# Side-chain replacements in a minibinder against a SWIM zinc finger protein

The target was a SWIM zinc finger family protein from Enterobacteriaceae.

Target sequence: MKYEFFATSSSSLDVYIVTVSNDSSSLIMTCNCPAGSKGILCRHRKALITGKIRGIFTPPRRNNPEKLQEAINLIATYGIDKTLKLYTDELERAEQTWISVRDNLRAMINALVEPPKY

Starting minibinder: GKVYEVKEITKEEFYDRLIDYLENNSSKYSKEKKDGITIRTLRDSKGRPVYFVIEKDGKIYEIIEKQ

The two are predicted to dock like this:
């Protein structure tokens, strides 16, 4: 099964093509927007994974809403929304850990020749 | 000689034409920007240009070779 949807750029007149397919039991999603072309999971594909598609697939008359819902349902059978949430949460925790390490190292550098008390 | 028709089109007309092309072809269009003008070129499966759209000063124009 293969689906194609269109999204218009917010900053130009460009049109992007978003695809969903599972020809070999593997789910494959593509998008040729700038983020997708750089290998980043773009907002268009995230919208289909989460089912939160308001205002994403434009113009609305060129994107069949029944096909959009079919694609969302297909994607949901793979449990990718749960995996996306898991890795997003892990990424946030890793970022907070880095911030803590960064701040501690900066404090140690700042204290090398300046004791805390004046 | 070559004769070109230039017609201003609406944003809605532009998207319909572009999406009609994309639905009927596996090739995506190319975009070139120079001197404040953006040219989008739609090509056939052999790479030959079949349709041009120009964006200038917030207006959209289609260009068709008349011959």
């Amino acid at each position: 099964m293969k689906y194609e949807f269109f999204a218009t750029s917010s900053s130009s007149l460009d049109v992007y093509i978003v695809t969903v397919s599972n020809d070999s039991s593997s789910l494959i999603m593509t998008c040729n927007c700038p983020a997708g072309s750089k290998g980043i999971l773009c907002r268009h594909r995230k919208a289909l994974i989460t089912g939160k598609i308001r205002g994403i697939f434009t113009p609305p008359r060129r994107n069949n809403p029944e096909k959009l819902q079919e694609a969302i349902n297909l994607i949901a059978t793979y449990g990718i929304d749960k995996t996306l949430k898991l890795y997003t949460d892990e990424l946030e925790r890793a970022e907070q850990t880095w911030i803590s390490v960064r701040d501690n190292l900066r404090a140690m550098i700042n204290a090398l020749v300046e004791p805390p008390k004046y | 000689g070559k004769v070109y028709e230039v017609k201003e089109i609406t944003k809605e007309e532009f998207y319909d034409r572009l999406i009609d092309y994309l639905e009927n072809n596996s090739s995506k269009y190319s975009k070139e920007k120079k001197d404040g003008i953006t040219i989008r070129t739609l090509r056939d499966s052999k790479g030959r240009p079949v349709y041009f759209v120009i964006e200038k000063d917030g207006k959209i124009y289609e260009i068709i070779e008349k011959q």

All structures, and all judgements of whether binding rose, fell or held steady, came from computation rather than measurement.

## 1. Ile19 to Leu and Asp20 to Gln

Replacing Ile19 with Leu and Asp20 with Gln, both in the binder's first helix, was predicted to impair binding severely. In the starting design, Ile19 lay against the target's Phe6, Pro59 and Arg62, while Asp20 formed a salt bridge with that same arginine. The variant could not be placed reliably on the target. Leucine branches differently and glutamine has no charge, so either replacement could have been responsible. The starting design remained the incumbent, the best design so far.

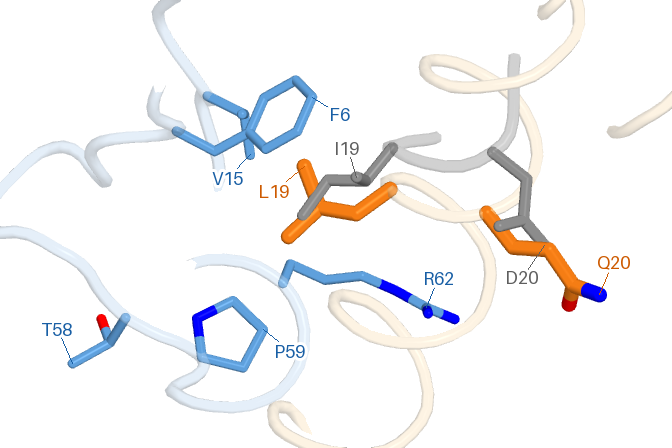
Ile19 to Leu and Asp20 to Gln, with old side chains in gray, new ones in orange, and target residues including Phe6, Pro59 and Arg62 in blue. Dashes in these pictures mark polar contacts in a single prediction; only those that persist from model to model count as bonds in the text.

## 2. Glu23 to Asn

Glu23 to Asn was also predicted to impair binding greatly. One helical turn beyond Asp20, the glutamate had both rested against the target's Phe6 and paired with its Arg62. No dependable model of the new complex emerged, but the shorter, neutral asparagine probably served neither role well.

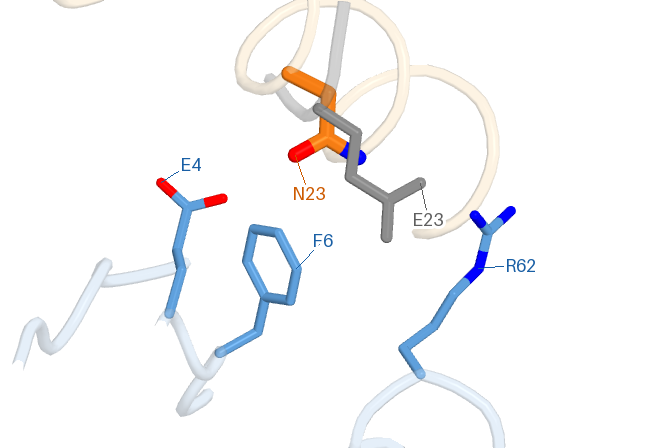
Glu23 to Asn, with the target's Glu4, Phe6 and Arg62.

## 3. Asp20 to Asn

On its own, Asp20 to Asn was predicted to impair binding. Asparagine is nearly the same size as aspartate but cannot form a salt bridge with the target's Arg62. Although the variant's binding geometry was uncertain, so conservative a replacement suggested that the charge itself mattered.

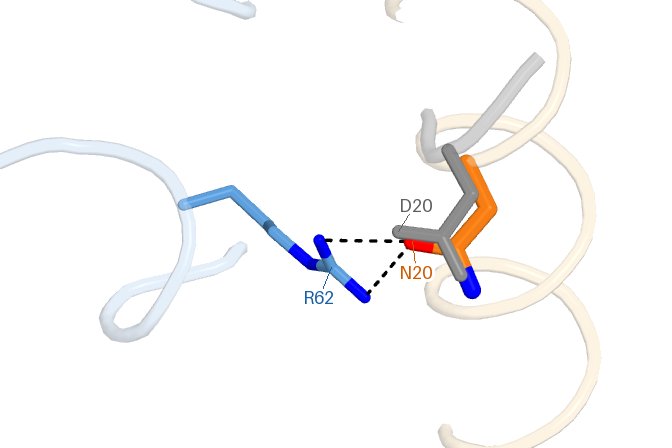
Asp20 to Asn beside the target's Arg62.

## 4. Phe14 to Met and Glu23 to Tyr

A variant combining Phe14 to Met with Glu23 to Tyr was predicted to impair binding. It removed an aromatic ring that had leaned on the target's Leu13, along with an acidic partner of the target's Arg62. The new contacts could not be established, nor the two effects separated, and the starting design stayed the incumbent.

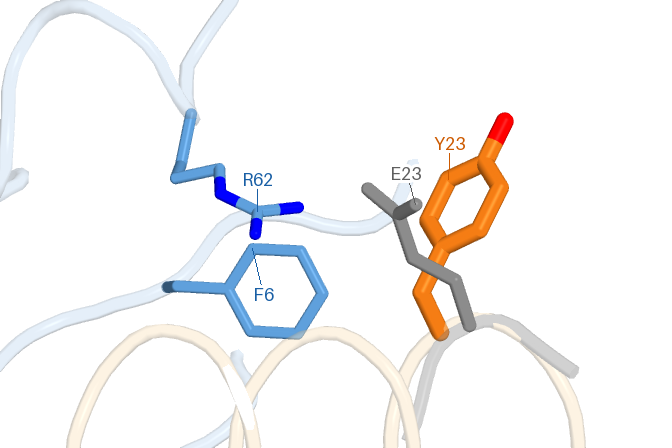
Glu23 to Tyr, with the target's Phe6 and Arg62.

## 5. Lys28 to Tyr

Lys28 to Tyr, in a binder loop after the first helix, was predicted to improve binding. The lysine had only grazed the target's Asn32, whereas the tyrosine settled against Ile17 on a target strand. A broad ring can cover an aliphatic side chain well, and this apparently outweighed the loss of a backbone hydrogen bond between binder Asp16 and target Arg62. The variant became the incumbent.

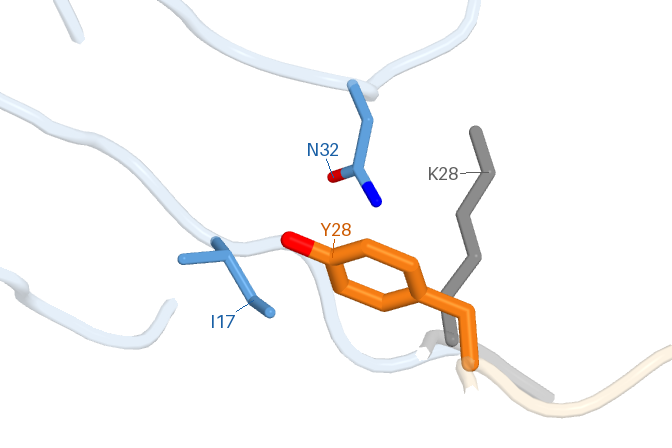
Lys28 to Tyr, with the target's Ile17 and Asn32.

## 6. Ile19 to Val and Glu23 to Leu

Together, Ile19 to Val and Glu23 to Leu were predicted to impair binding sharply. In the incumbent, Ile19 nestled among the target's Phe6, Val15, Pro59 and Arg62, and Glu23 still engaged Phe6 and Arg62. The variant had no trustworthy bound arrangement. Valine may have underfilled the site, and leucine could not supply the salt bridge, but the contribution of each remained unknown.

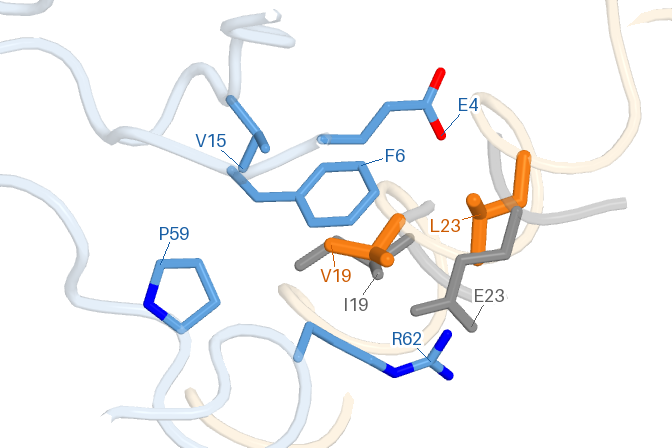
Ile19 to Val and Glu23 to Leu, with target residues including Phe6, Val15, Pro59 and Arg62.

## 7. Ile64 to Arg

In the binder's fifth strand, Ile64 to Arg was predicted to impair binding and was not kept. Neither side chain touched the target consistently, and the backbone hydrogen bond between binder Asp16 and target Arg62 even returned. The contacts did not explain the result.

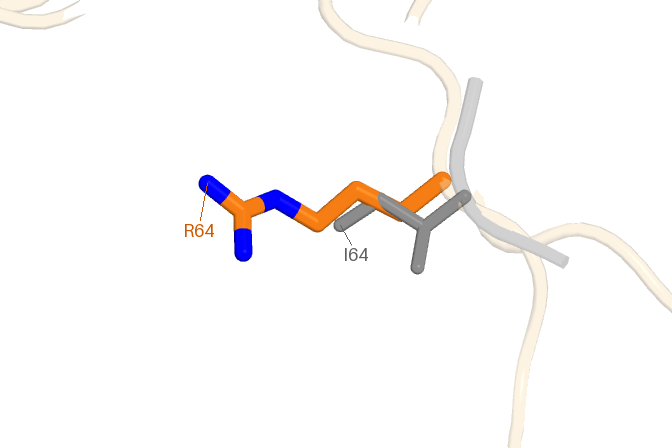
Ile64 to Arg, with no target residue near enough to be drawn.

## 8. Asp20 to Glu

Changing Asp20 to Glu was predicted to impair binding substantially. The charge was preserved, yet the salt bridge to the target's Arg62 dwindled to a glancing contact. The extra methylene group probably carried the carboxylate out of position. Taken with the asparagine variant, this implied that the site needed both a negative charge and the short reach of aspartate.

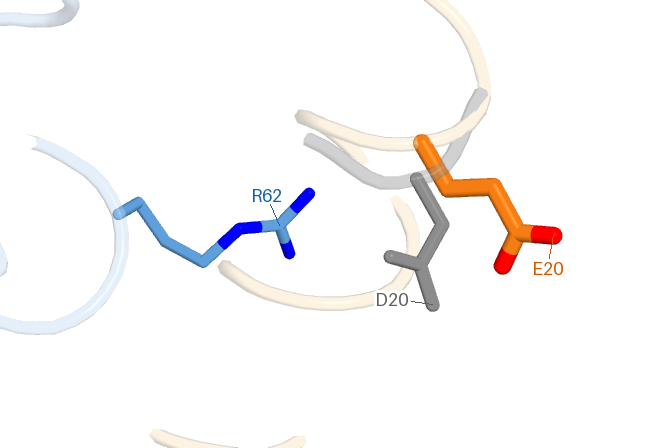
Asp20 to Glu beside the target's Arg62.

## 9. Ile60 to Tyr

Ile60 to Tyr, in the fifth strand, was predicted to improve binding. Both side chains lay against the target's Leu13, but the surrounding contacts shifted. The binder's Tyr15 and Arg40 gained hydrogen bonds to the target backbone at Ser9 and Ser12, respectively, while its Lys11 lost contact with Leu13. The larger ring may have seated this stretch of the target more favorably for hydrogen bonding. Tyr60 joined Tyr28 in the incumbent.

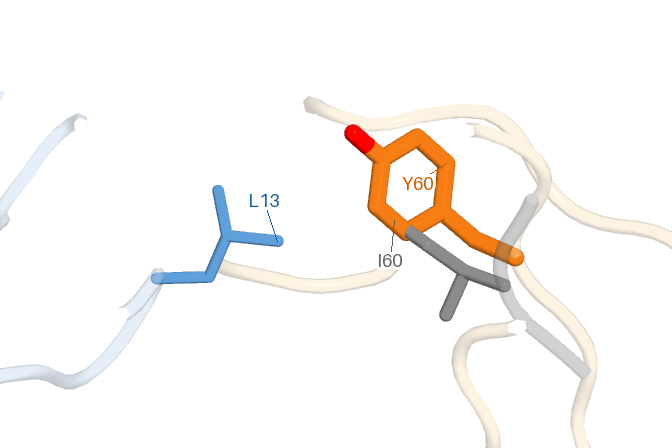
Ile60 to Tyr beside the target's Leu13.

## 10. Glu62 to Phe and Ile64 to Arg

Two replacements further along that strand, Glu62 to Phe and Ile64 to Arg, were jointly predicted to improve binding. Neither position made lasting contact with the target before or after. Elsewhere, binder Lys11 and Tyr28 gained hydrogen bonds to target Ser10 and Asp14, respectively, and binder Thr38 met target Leu13. Asp14 meanwhile lost its packing against the binder's Lys31 and its salt bridge with the binder's Arg40.

The benefit was presumably indirect, perhaps arising from an adjustment of the binder's sheet. Arg64 alone had been unfavorable in an earlier background, but Phe62 was never tried alone and could not be given sole credit. Both were carried forward.

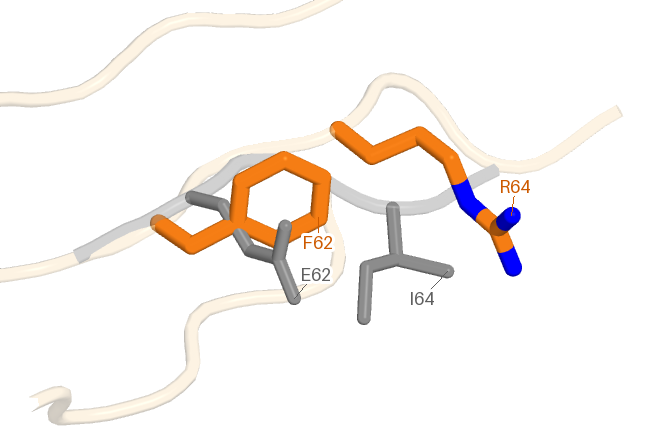
Glu62 to Phe and Ile64 to Arg, with no target residue close enough to appear.

## 11. Leu18 to Met

Back in the first helix, Leu18 to Met was predicted to impair binding markedly. Leucine had sat against the target's Val15, which methionine scarcely brushed. Binder Ile19 also lost contact with Val15, and the hydrogen bonds to target Ser9 and Ser10 disappeared. Renewed contacts from the binder's Lys31 and Arg40 around target Leu13 and Asp14 evidently did not compensate. Branched leucine seemed to fit the valine better than a flexible, unbranched chain did.

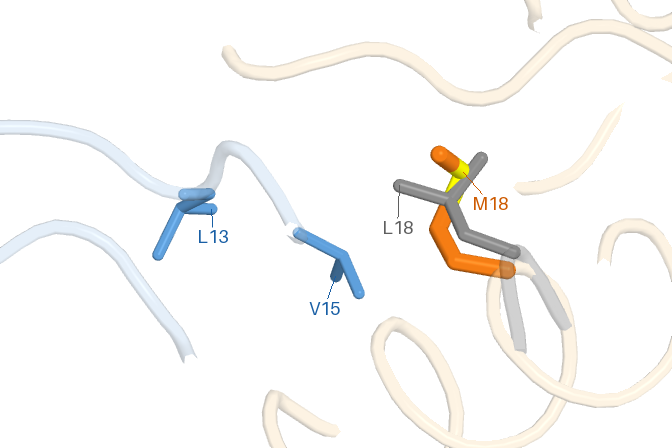
Leu18 to Met, with the target's Leu13 and Val15.

## 12. Glu12 to Trp

Glu12 to Trp, early in the same helix, was predicted to impair binding severely. In the incumbent, the glutamate lay along the target's Arg61 and formed a salt bridge with it. Tryptophan instead rested on the target's Pro59, as did binder Tyr15. Although the binder's Lys31 and Arg40 also gained packing, its Ile19 left target Val15, and the hydrogen bonds to target Ser9 and Ser10 were lost. Added nonpolar contact appeared to be a poor exchange for these interactions.

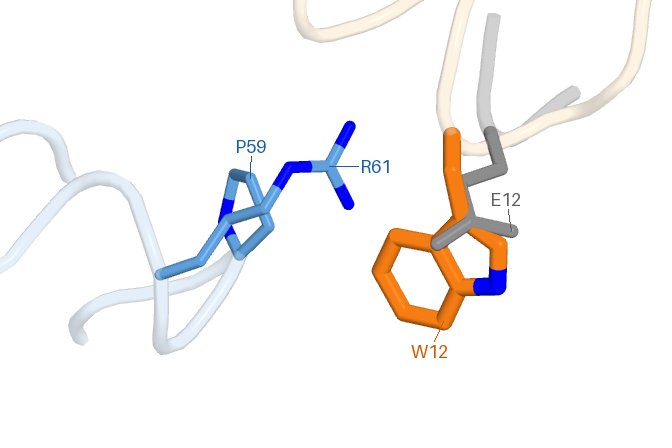
Glu12 to Trp, with the target's Pro59 and Arg61.

## 13. Glu23 to Phe

For Glu23 to Phe, the prediction was greatly impaired binding. A phenyl ring might in principle have stacked on the target's Phe6, but it could not replace the salt bridge to Arg62, and the complex could not be modelled with confidence. Every variant that removed this glutamate fared worse, consistent with a need for its charge.

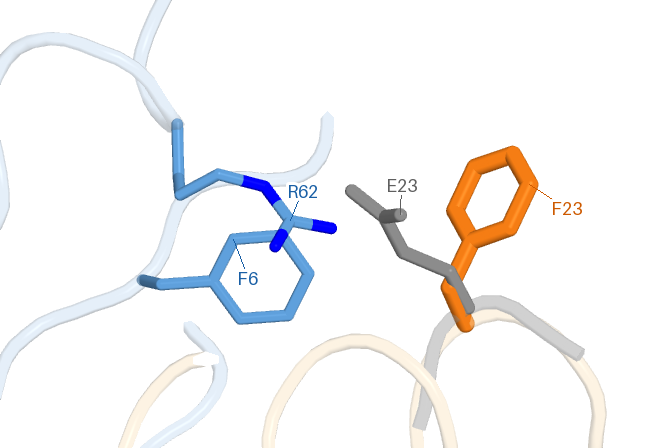
Glu23 to Phe, with the target's Phe6 and Arg62.

## 14. Ser45 to Asn and Tyr60 to Ile

Pairing Ser45 to Asn with the reversal of Tyr60 to Ile was predicted to impair binding strongly. Position 45, in a binder loop, had no persistent target contact in either form. Ile60 still touched the target's Leu13, and the binder's Lys11, Lys31 and Arg40 regained packing. However, the hydrogen bonds to target Ser9 and Ser10 vanished, as did the contact of binder Ile19 with target Val15. The Ser9 bond had arrived with Tyr60, which pointed toward the reversal as a cause, although an effect of Asn45 could not be excluded.

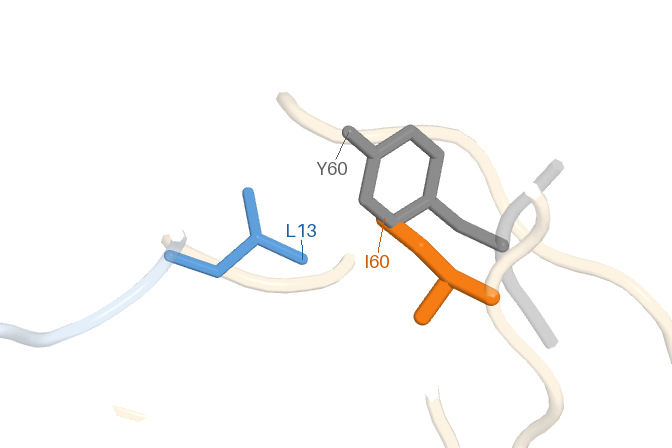
Tyr60 to Ile beside the target's Leu13.

## 15. Asp16 to Met

Replacing Asp16 with Met was predicted to impair binding by a wide margin. From the first helix, the aspartate had formed salt bridges with both Arg61 and Arg62 of the target. The variant's placement was unresolved, but a neutral methionine probably left this basic patch without a central partner.

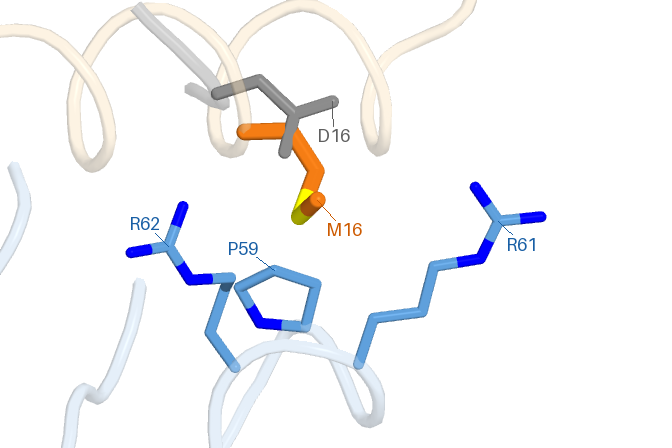
Asp16 to Met, with the target's Pro59, Arg61 and Arg62.

## 16. Leu18 to Ala

Leu18 to Ala was predicted to impair binding heavily. No reliable bound structure was obtained, though alanine was probably too short to reach the target's Val15 as leucine had. Together with the methionine variant, this suggested that the position required both bulk and a particular shape.

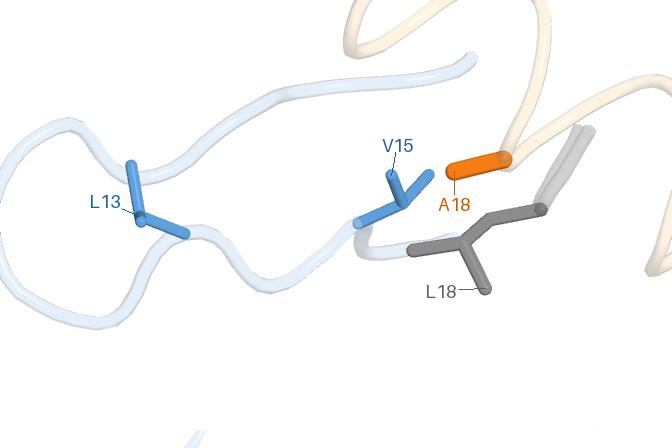
Leu18 to Ala, with the target's Leu13 and Val15.

## The resulting design and the target's preferences

The best design was variant 10, which carried Lys28 to Tyr, Ile60 to Tyr, Glu62 to Phe and Ile64 to Arg. It was predicted to bind far better than the starting design, and its interface was modelled with confidence.

Final sequence: GKVYEVKEITKEEFYDRLIDYLENNSSYYSKEKKDGITIRTLRDSKGRPVYFVIEKDGKYYFIREKQ

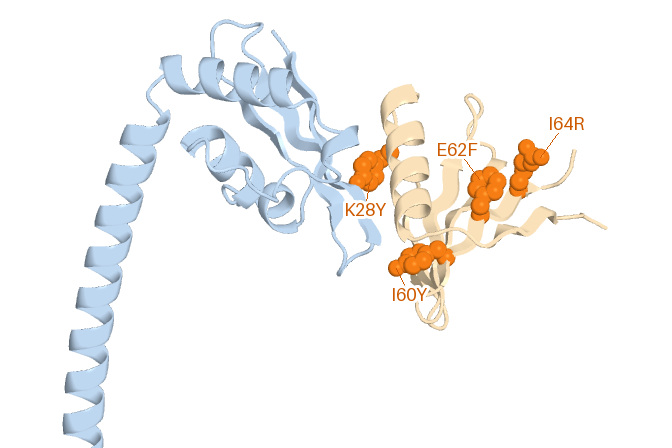
The final complex, with the target in pale blue, the binder in pale orange and the side chains that differ from the start as orange spheres.

The predictions favored an acidic helix facing the target's Arg61 and Arg62, with binder Glu12, Asp16, Asp20 and Glu23 retained. Beside these, the binder's branched Leu18, Ile19 and Leu22 covered the nonpolar target surface around Phe6, Val15 and Ile17, although Leu22 was never varied. Tyrosine was preferred at binder position 28, against target Ile17, and at position 60, where it joined binder Phe14 and Tyr15 around target Leu13. Polar contacts from binder Tyr28, Tyr29 and Lys31 to target Asp14, and hydrogen bonds to target Ser9, Ser10 and Ser12, supported this packing. The binder's Phe62 and Arg64 were favored as a pair, without steady contact of their own.

The predictions disfavored variants that neutralized any of those helix acids, even in exchange for a large hydrophobic side chain. They likewise weighed against lengthening Asp20 and against shrinking or reshaping Leu18.